# Fitting a minibinder to a ketosteroid isomerase family protein

A loop phenylalanine, surrounded by side chains from two binder helices, was the landmark of this site on a ketosteroid isomerase family protein from Cyanobacteriota. Its partner was a 64-residue minibinder. All structures and binding outcomes here were predicted by computation, and none was measured in an assay.

Target sequence: MSIANDISPTNESAATTDLTIEGIDEPVVLRYFETMNAGEYEATAVLFGDTGTMQPPFEQPIEGKEAIANYLEAEAKGMQLSPKEGIAESLDNDQTQIQVTGKVQTPLFGVNVSWIFLLSAEREILHTRIKLLASPQELLSLRR

Starting binder: QLSYEIIKNLPSIDLYVKLVKFVAENPDEENLDEAERIVKKYAEEKGKPKLYEAFKEVLKIFRQ

Computed backbone of the complex, before any changes:
């Protein structure tokens, strides 16, 4: 009799993501950032519902998986997203609103941003909006 | 220092931040007008009218 199941070391070989966001444990939100940072934009787009929308800064909302993937392929390369913390709010119809704050490293600047996600009851992204947190007034402090 | 040939290839966030910093550091009317022209041209070429609208709000702060 091999008693040795305790002797077989448990390999904790589970592929853990390095990404954690304080206050957020929604897998779809974590996967959004992981896939974005990996440059896997079709995988990002699949997280959206069929009529889901993404609204980057300075853009009208972009609707649908294919349009979202095409936008990301054209515009998101060279960006690194560093989400830090967030808050989840339950809404009617088992929807959830998630607000995440953190930073985006662009080719030239690190900018503070927030992401606002609306999740369906099935945990698909119905809408996400990316907002720059640096107001024009905050940028004016650079005049000093 | 502002070269449209270089700036036109920036992502819209970088262009916005760069030109806000430029006008904050160089707030005379000639430089504000040039920055506005650049952002307007970029927004038209890239189809991003909300970028130009956001930049116009910045310019109002300096054009008092």
């Amino acid at each position: 009799m091999s008693i040795a199941n305790d002797i077989s070391p448990t390999n904790e070989s589970a592929a853990t993501t390095d990404l954690t966001i304080e206050g957020i444990d929604e897998p779809v939100v974590l996967r959004y950032f992981e896939t974005m940072n990996a440059g896997e934009y079709e995988a990002t787009a699949v997280l959206f519902g069929d009529t889901g929308t993404m609204q980057p800064p300075f853009e009208q909302p972009i609707e649908g998986k294919e349009a979202i993937a095409n936008y990301l392929e054209a515009e998101a390369k060279g960006m690194q997203l560093s989400p830090k913390e967030g808050i989840a709010e339950s809404l009617d119809n088992d929807q959830t609103q998630i607000q995440v704050t953190g930073k985006v490293q662009t080719p030239l600047f690190g900018v503070n941003v927030s992401w606002i996600f609306l999740l369906s009851a099935e945990r698909e992204i119905l809408h996400t909006r990316i907002k720059l947190l640096a107001s024009p007034q905050e940028l004016l402090s650079l005049r000093r | 220092q502002l070269s449209y040939e270089i700036i036109k290839n920036l992502p819209s966030i970088d262009l916005y931040v760069k030109l806000v910093k430029f006008v904050a550091e160089n707030p005379d009317e000639e430089n504000l007008d040039e920055a506005e022209r650049i952002v307007k041209k970029y927004a038209e070429e890239k189809g991003k009218p909300k970028l130009y609208e956001a930049f116009k709000e910045v310019l109002k702060i300096f054009r008092q």

That landmark, target Phe58, met binder Tyr16, Lys50, Leu51 and Ala54. The binder's first helix also lay against the target loop carrying Thr106, Leu108 and Phe109, while its third reached the target helix carrying Pro136 and Leu140.

Each candidate was made by editing the reference, meaning the best binder so far, initially the starting sequence.

## 1. Val17Ala + Phe62Leu

Val17Ala + Phe62Leu, in the first and third helices, underperformed in silico. Ala17 still touched target Phe109, but Leu62 kept only target Leu140 and lost Arg143. Binder Lys18 also slipped off Phe109. Both edits shrank hydrophobic side chains, so less buried surface was a plausible cause.

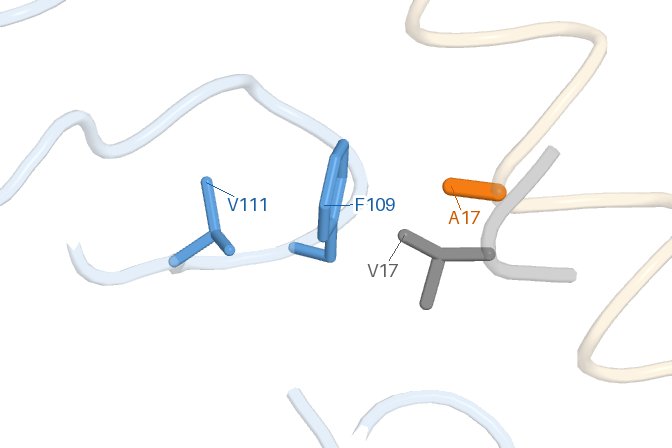
Val17Ala beside target Phe109 and Val111, with the old side chain gray, the new one orange and target residues blue. Only one of the repeated predictions is pictured each time, with dashes for its possible hydrogen bonds; the discussion ignores those that don't recur across predictions.

## 2. Tyr16His + Lys18Arg

With Tyr16His + Lys18Arg in the first helix, the modelled interaction got weaker. His16 met target Phe58 as tyrosine had, and Arg18 met target Phe109 as lysine had. The unchanged contacts did not explain the decline.

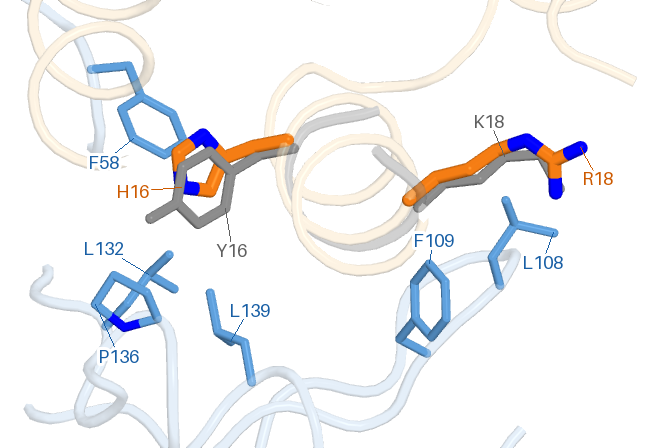
Tyr16His + Lys18Arg with target residues including Phe58, Leu108 and Phe109.

## 3. Asp14Gln + Tyr16Gln

The calculation strongly disfavored Asp14Gln + Tyr16Gln. In the reference, Asp14 reached from the first helix to hydrogen-bond with target Thr106 and the backbone of Leu108, while Tyr16 rested against target Phe58. The edited binder could not be placed reliably. Losing the carboxylate, the aromatic ring or both may have been responsible.

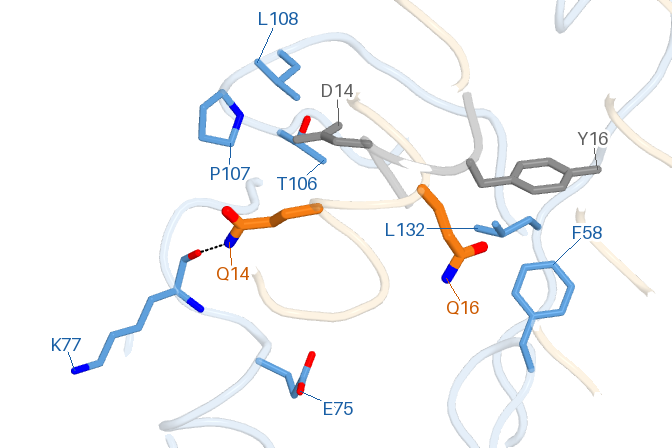
Asp14Gln + Tyr16Gln with target residues including Phe58, Thr106 and Leu108.

## 4. Asp14Ile + Lys50Leu

Asp14Ile + Lys50Leu was far less likely to bind, by the model. Ile14 touched target Met79 and Phe109, but its hydrocarbon side chain could not replace the hydrogen bonds to Thr106 and Leu108. Leu50, in the third helix, stayed against target Phe58, making the loss of aspartate the likelier cause.

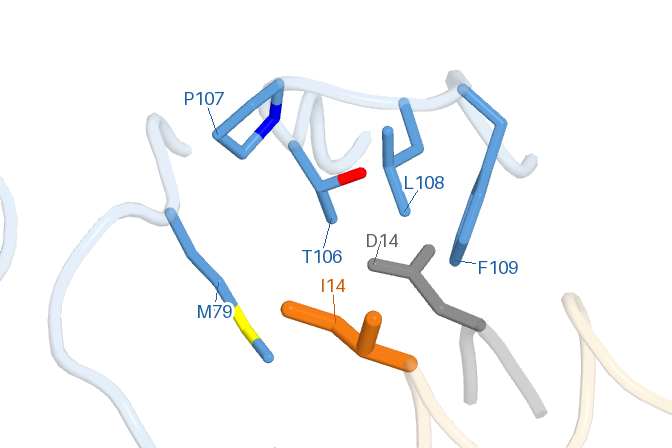
Asp14Ile beside target Met79 and the loop from Thr106 to Phe109.

## 5. Pro27Tyr + Ile61Arg

Pro27Tyr + Ile61Arg left predicted binding about the same, and the starting design remained the reference. Loop residue Pro27 had only grazed target Arg143, and tyrosine found no lasting partner. In the third helix, Arg61 traded target Leu140 for contact with Pro136 and a hydrogen bond to Gln137, perhaps an even exchange.

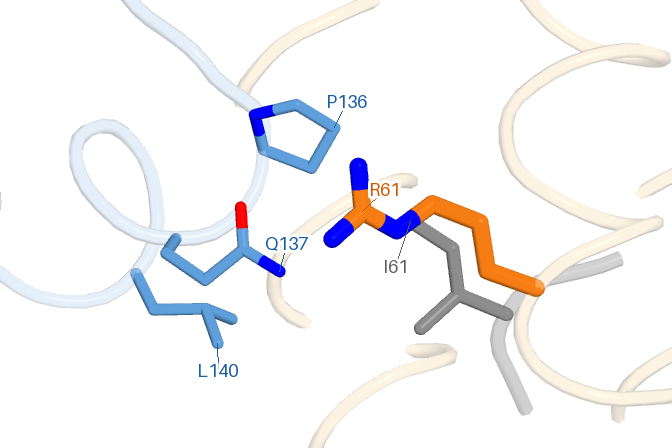
Ile61Arg near target Pro136, Gln137 and Leu140.

## 6. Pro11Asn + Val17Ile

Pro11Asn + Val17Ile outperformed the reference in silico and replaced it. Where Val17 had touched only target Phe109, the larger isoleucine also reached Val111, Leu139 and Leu142. Asn11, in a binder loop, kept target Met79 but lost Pro107. Better filling of the hydrophobic patch was a reasonable explanation, although neither edit was tested alone.

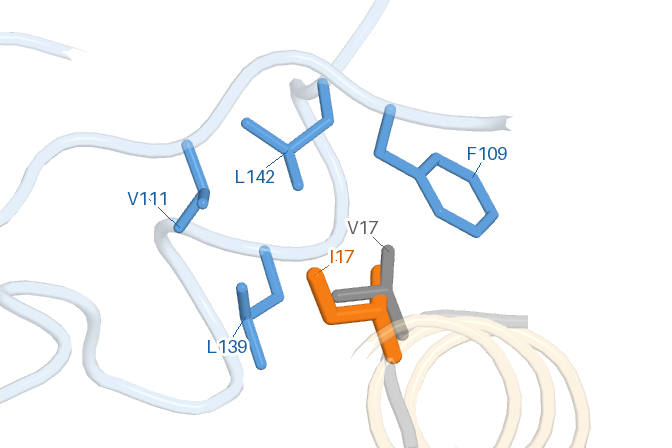
Val17Ile among target Phe109, Val111, Leu139 and Leu142.

## 7. Leu10Ile + Asp14Glu + Ala24Met + Leu51Val

Leu10Ile + Asp14Glu + Ala24Met + Leu51Val was heavily disfavored by the calculation, which found no dependable bound arrangement. Previously, binder Leu10, Ala24 and Leu51 had touched target Leu108, Leu140 and Phe58, respectively. Glutamate preserved the charge of Asp14, but its extra length may have spoiled the hydrogen bonds to the target loop. The accompanying edits left that uncertain.

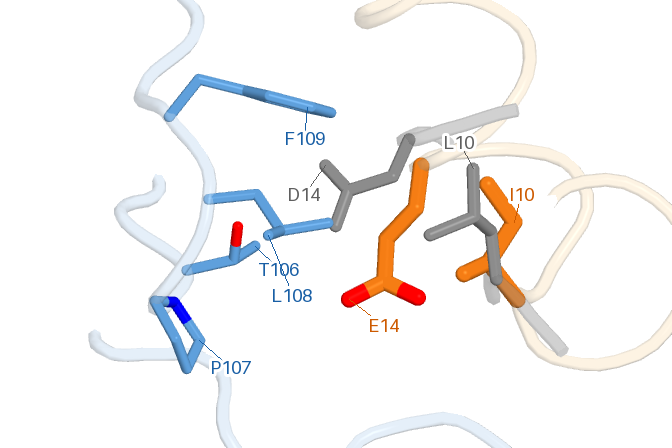
Asp14Glu + Leu10Ile along target Thr106, Pro107, Leu108 and Phe109.

## 8. Lys21Arg + Lys50Leu

The modelled interaction held steady with Lys21Arg + Lys50Leu, and neither edit was kept. In the first helix, Arg21 retained target Phe109, lost a hydrogen bond to the Leu140 backbone and approached the similarly charged Arg143. Leu50 touched target Phe58, Glu59 and Gln60 just as lysine had, suggesting that this position did not need a charge.

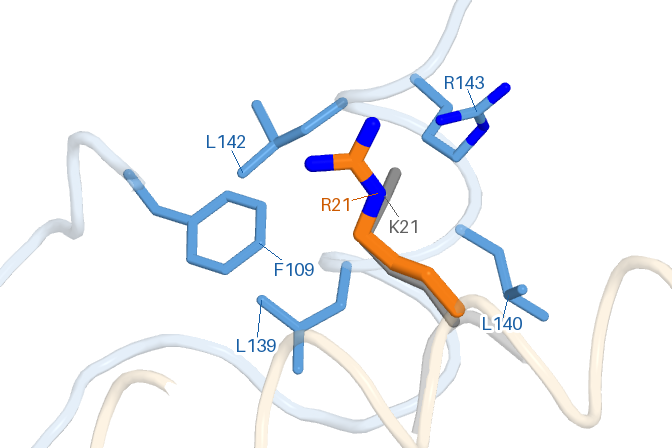
Lys21Arg with target residues including Phe109, Leu140 and Arg143.

## 9. Ile17Phe + Lys50Leu

Ile17Phe + Lys50Leu roughly tied with the reference in silico and was set aside. Phe17 kept target Phe109 and Val111 but exchanged Leu139 and Leu142 for Leu132, while Leu50 preserved lysine's contacts. The patch apparently accommodated a ring without rewarding the extra bulk.

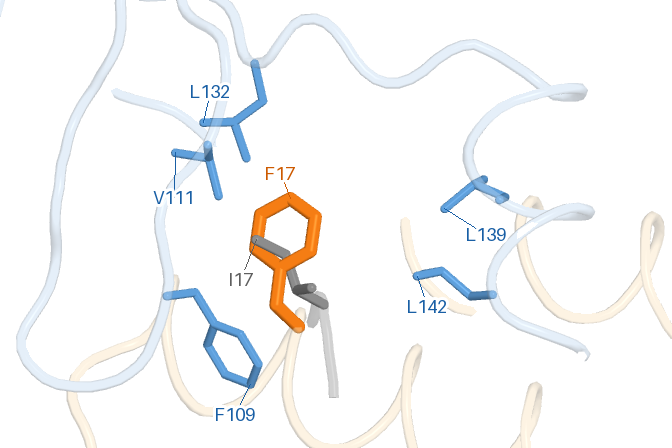
Ile17Phe amid target Phe109, Val111, Leu132, Leu139 and Leu142.

## 10. Ala54Asn + Val58Trp

By the model, Ala54Asn + Val58Trp made binding less likely. These third-helix positions kept their respective target partners, Phe58 and Pro136, but binder Ile17 lost target Val111 and binder Lys18 lost Phe109. The larger side chains may have nudged the first helix out of position.

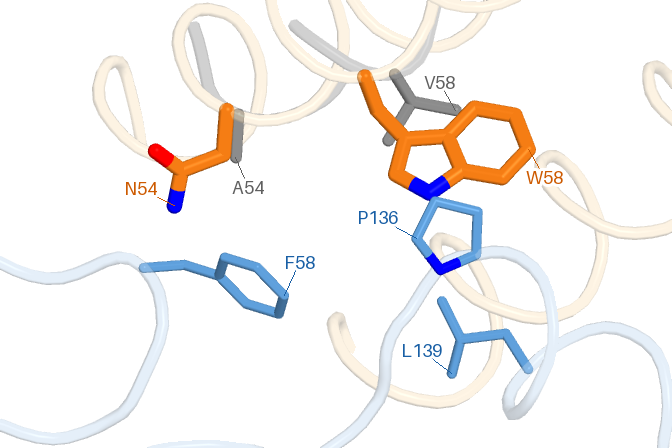
Val58Trp + Ala54Asn facing target Phe58, Pro136 and Leu139.

## 11. Tyr16Trp + Phe62Met

The calculation showed no real preference for Tyr16Trp + Phe62Met, so the reference stood. Trp16 kept target Phe58 and Leu139 and added Leu132, consistent with room for a large aromatic. Position 62 stayed marginal, brushing target Leu140 instead of Pro136.

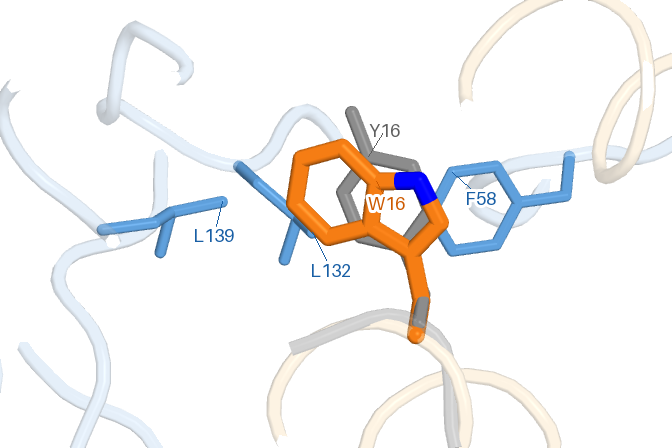
Tyr16Trp beside target Phe58, Leu132 and Leu139.

## 12. Leu10Val + Tyr16Phe + Ile17Met + Val20Ile

Leu10Val + Tyr16Phe + Ile17Met + Val20Ile weakened the modelled interaction. The shorter loop residue Val10 scarcely reached target Leu108. Along the first helix, Phe16 lost target Leu139, Met17 lost Leu139 and Leu142, and Ile20 lost Pro136. These conservative edits seemed to add up to a poorer fit, despite new contacts from the third helix.

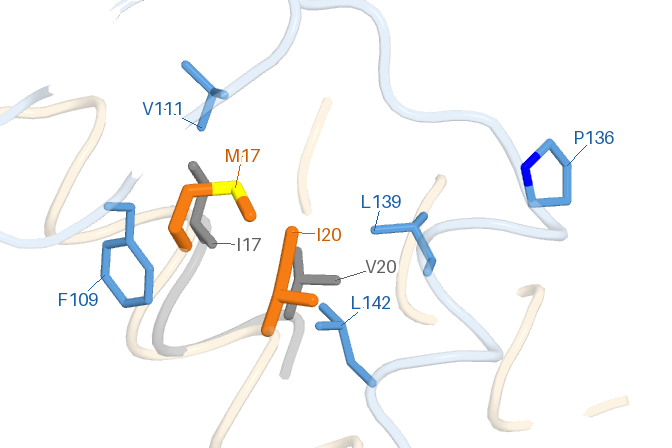
Ile17Met + Val20Ile with target Phe109, Val111, Pro136, Leu139 and Leu142.

## 13. Ile6Asp + Ile17Leu

Ile6Asp + Ile17Leu was favored by the calculation and became the reference. Loop position 6 had no persistent target contact before or after. Leu17 kept target Phe109 and Val111 but gave up Leu139 and Leu142. Elsewhere, binder Ser12 gained a backbone hydrogen bond to target Glu75, and binder Ile13 and Val20 reached Met79 and Leu142, respectively. The helix may have settled differently, since contacts at the edited positions did not explain the gain.

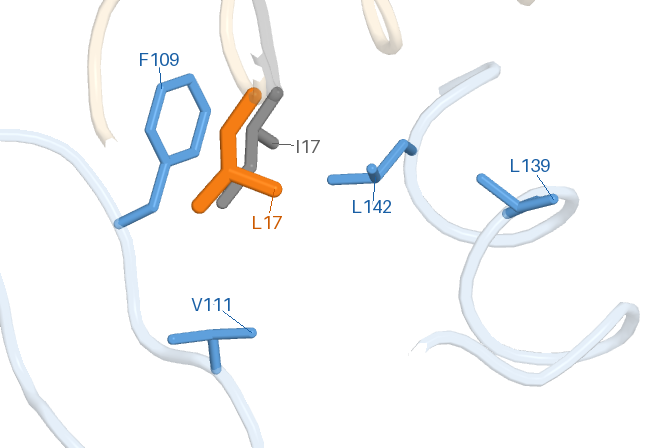
Ile17Leu near target Phe109, Val111, Leu139 and Leu142.

## 14. Ser12Ala + Lys18Ser + Val20Thr + Phe62Ala

With Ser12Ala + Lys18Ser + Val20Thr + Phe62Ala, the modelled interaction got stronger, and all four edits were carried forward. Ala12 lost its hydrogen bonds to target Glu75, while Ser18 stayed against Phe109. Thr20 exchanged target Leu142 for Leu139 and Leu140, and Ala62 met Leu140 where phenylalanine had only skimmed Arg143. Binder Tyr16 and Leu17 also picked up Leu139. Smaller side chains may have let the target helix sit closer, though no single edit could be credited.

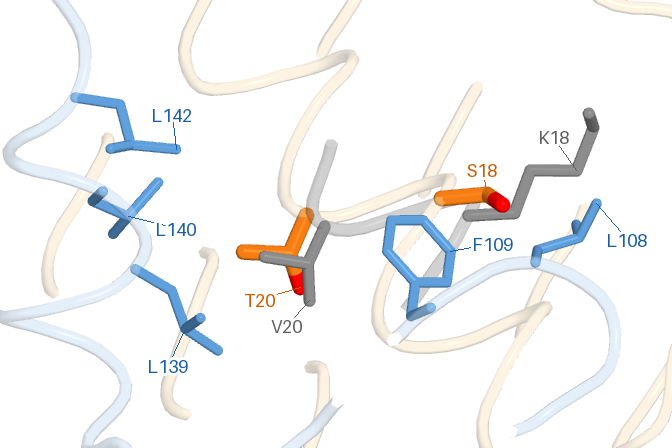
Val20Thr + Lys18Ser with target Leu108, Phe109, Leu139, Leu140 and Leu142.

## 15. Thr20Ser + Lys48His

Thr20Ser + Lys48His was about as likely to bind as the reference, by the model, and was not adopted. Ser20 kept target Leu139 but lost Leu140. In a binder loop, His48 replaced salt bridges to target Glu59 and Glu75 with a hydrogen bond to the former and contact with the latter. A new backbone hydrogen bond between binder Lys50 and target Phe58 may have helped compensate.

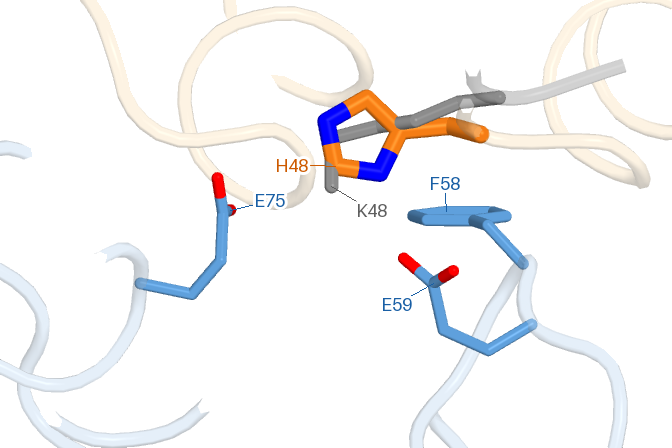
Lys48His beside target Phe58, Glu59 and Glu75.

## 16. Leu10Asp + Ile13Met + Glu25Asp + Lys50Asn

Leu10Asp + Ile13Met + Glu25Asp + Lys50Asn underperformed the reference in silico. In the first helix, Met13 added target Pro57, Phe58 and Thr106 to its Leu132 contact, and previously unengaged position 25 hydrogen-bonded to the target's Arg144 backbone. Asn50 kept target Phe58 and hydrogen-bonded to Gln60. However, Asp10 nearly lost target Leu108, and placing a charge beside that hydrophobic residue may have outweighed the additions.

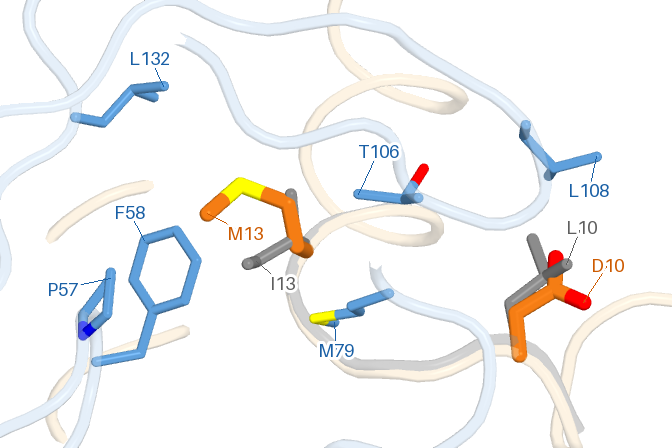
Ile13Met + Leu10Asp with target residues including Phe58, Thr106, Leu108 and Leu132.

## The resulting design

Candidate 14 was the best overall and far outperformed the start in silico. It carried Ile6Asp + Pro11Asn + Ser12Ala + Val17Leu + Lys18Ser + Val20Thr + Phe62Ala, and its interface was predicted with confidence.

Final binder: QLSYEDIKNLNAIDLYLSLTKFVAENPDEENLDEAERIVKKYAEEKGKPKLYEAFKEVLKIARQ

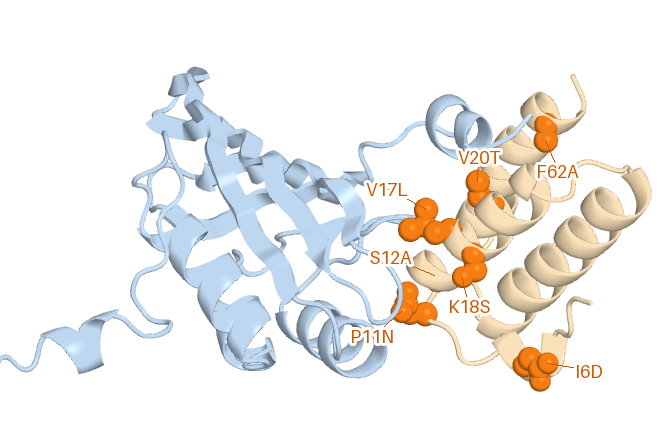
The whole final complex, with the target pale blue, the binder pale orange and side chains that differ from the start as orange spheres.

## What this target wants from a binder

The predictions favored aspartate at binder position 14, hydrogen-bonded to target Thr106 and the Leu108 backbone. Every candidate that replaced it, even with glutamate, fared far worse, although each carried other edits too.

Around that polar anchor, they favored hydrophobic side chains: leucine at 10 against target Leu108, leucine at 17 against Phe109 and Leu139, and tyrosine or tryptophan at 16 beside Phe58. The best design also kept binder Ile13 against target Leu132, and binder Leu51 and Ala54 against Phe58. Facing target Leu139 and Leu140, it used the compact residues Thr20, Ala24 and Ala62. Binder Lys48 paired with target Glu59 and Glu75, though histidine appeared to be tolerated.

Besides replacing Asp14, the calculation disfavored combinations that shortened or charged position 10, cut position 17 down to alanine, or enlarged positions 54 and 58 together. Added contacts alone were no guarantee of stronger predicted binding.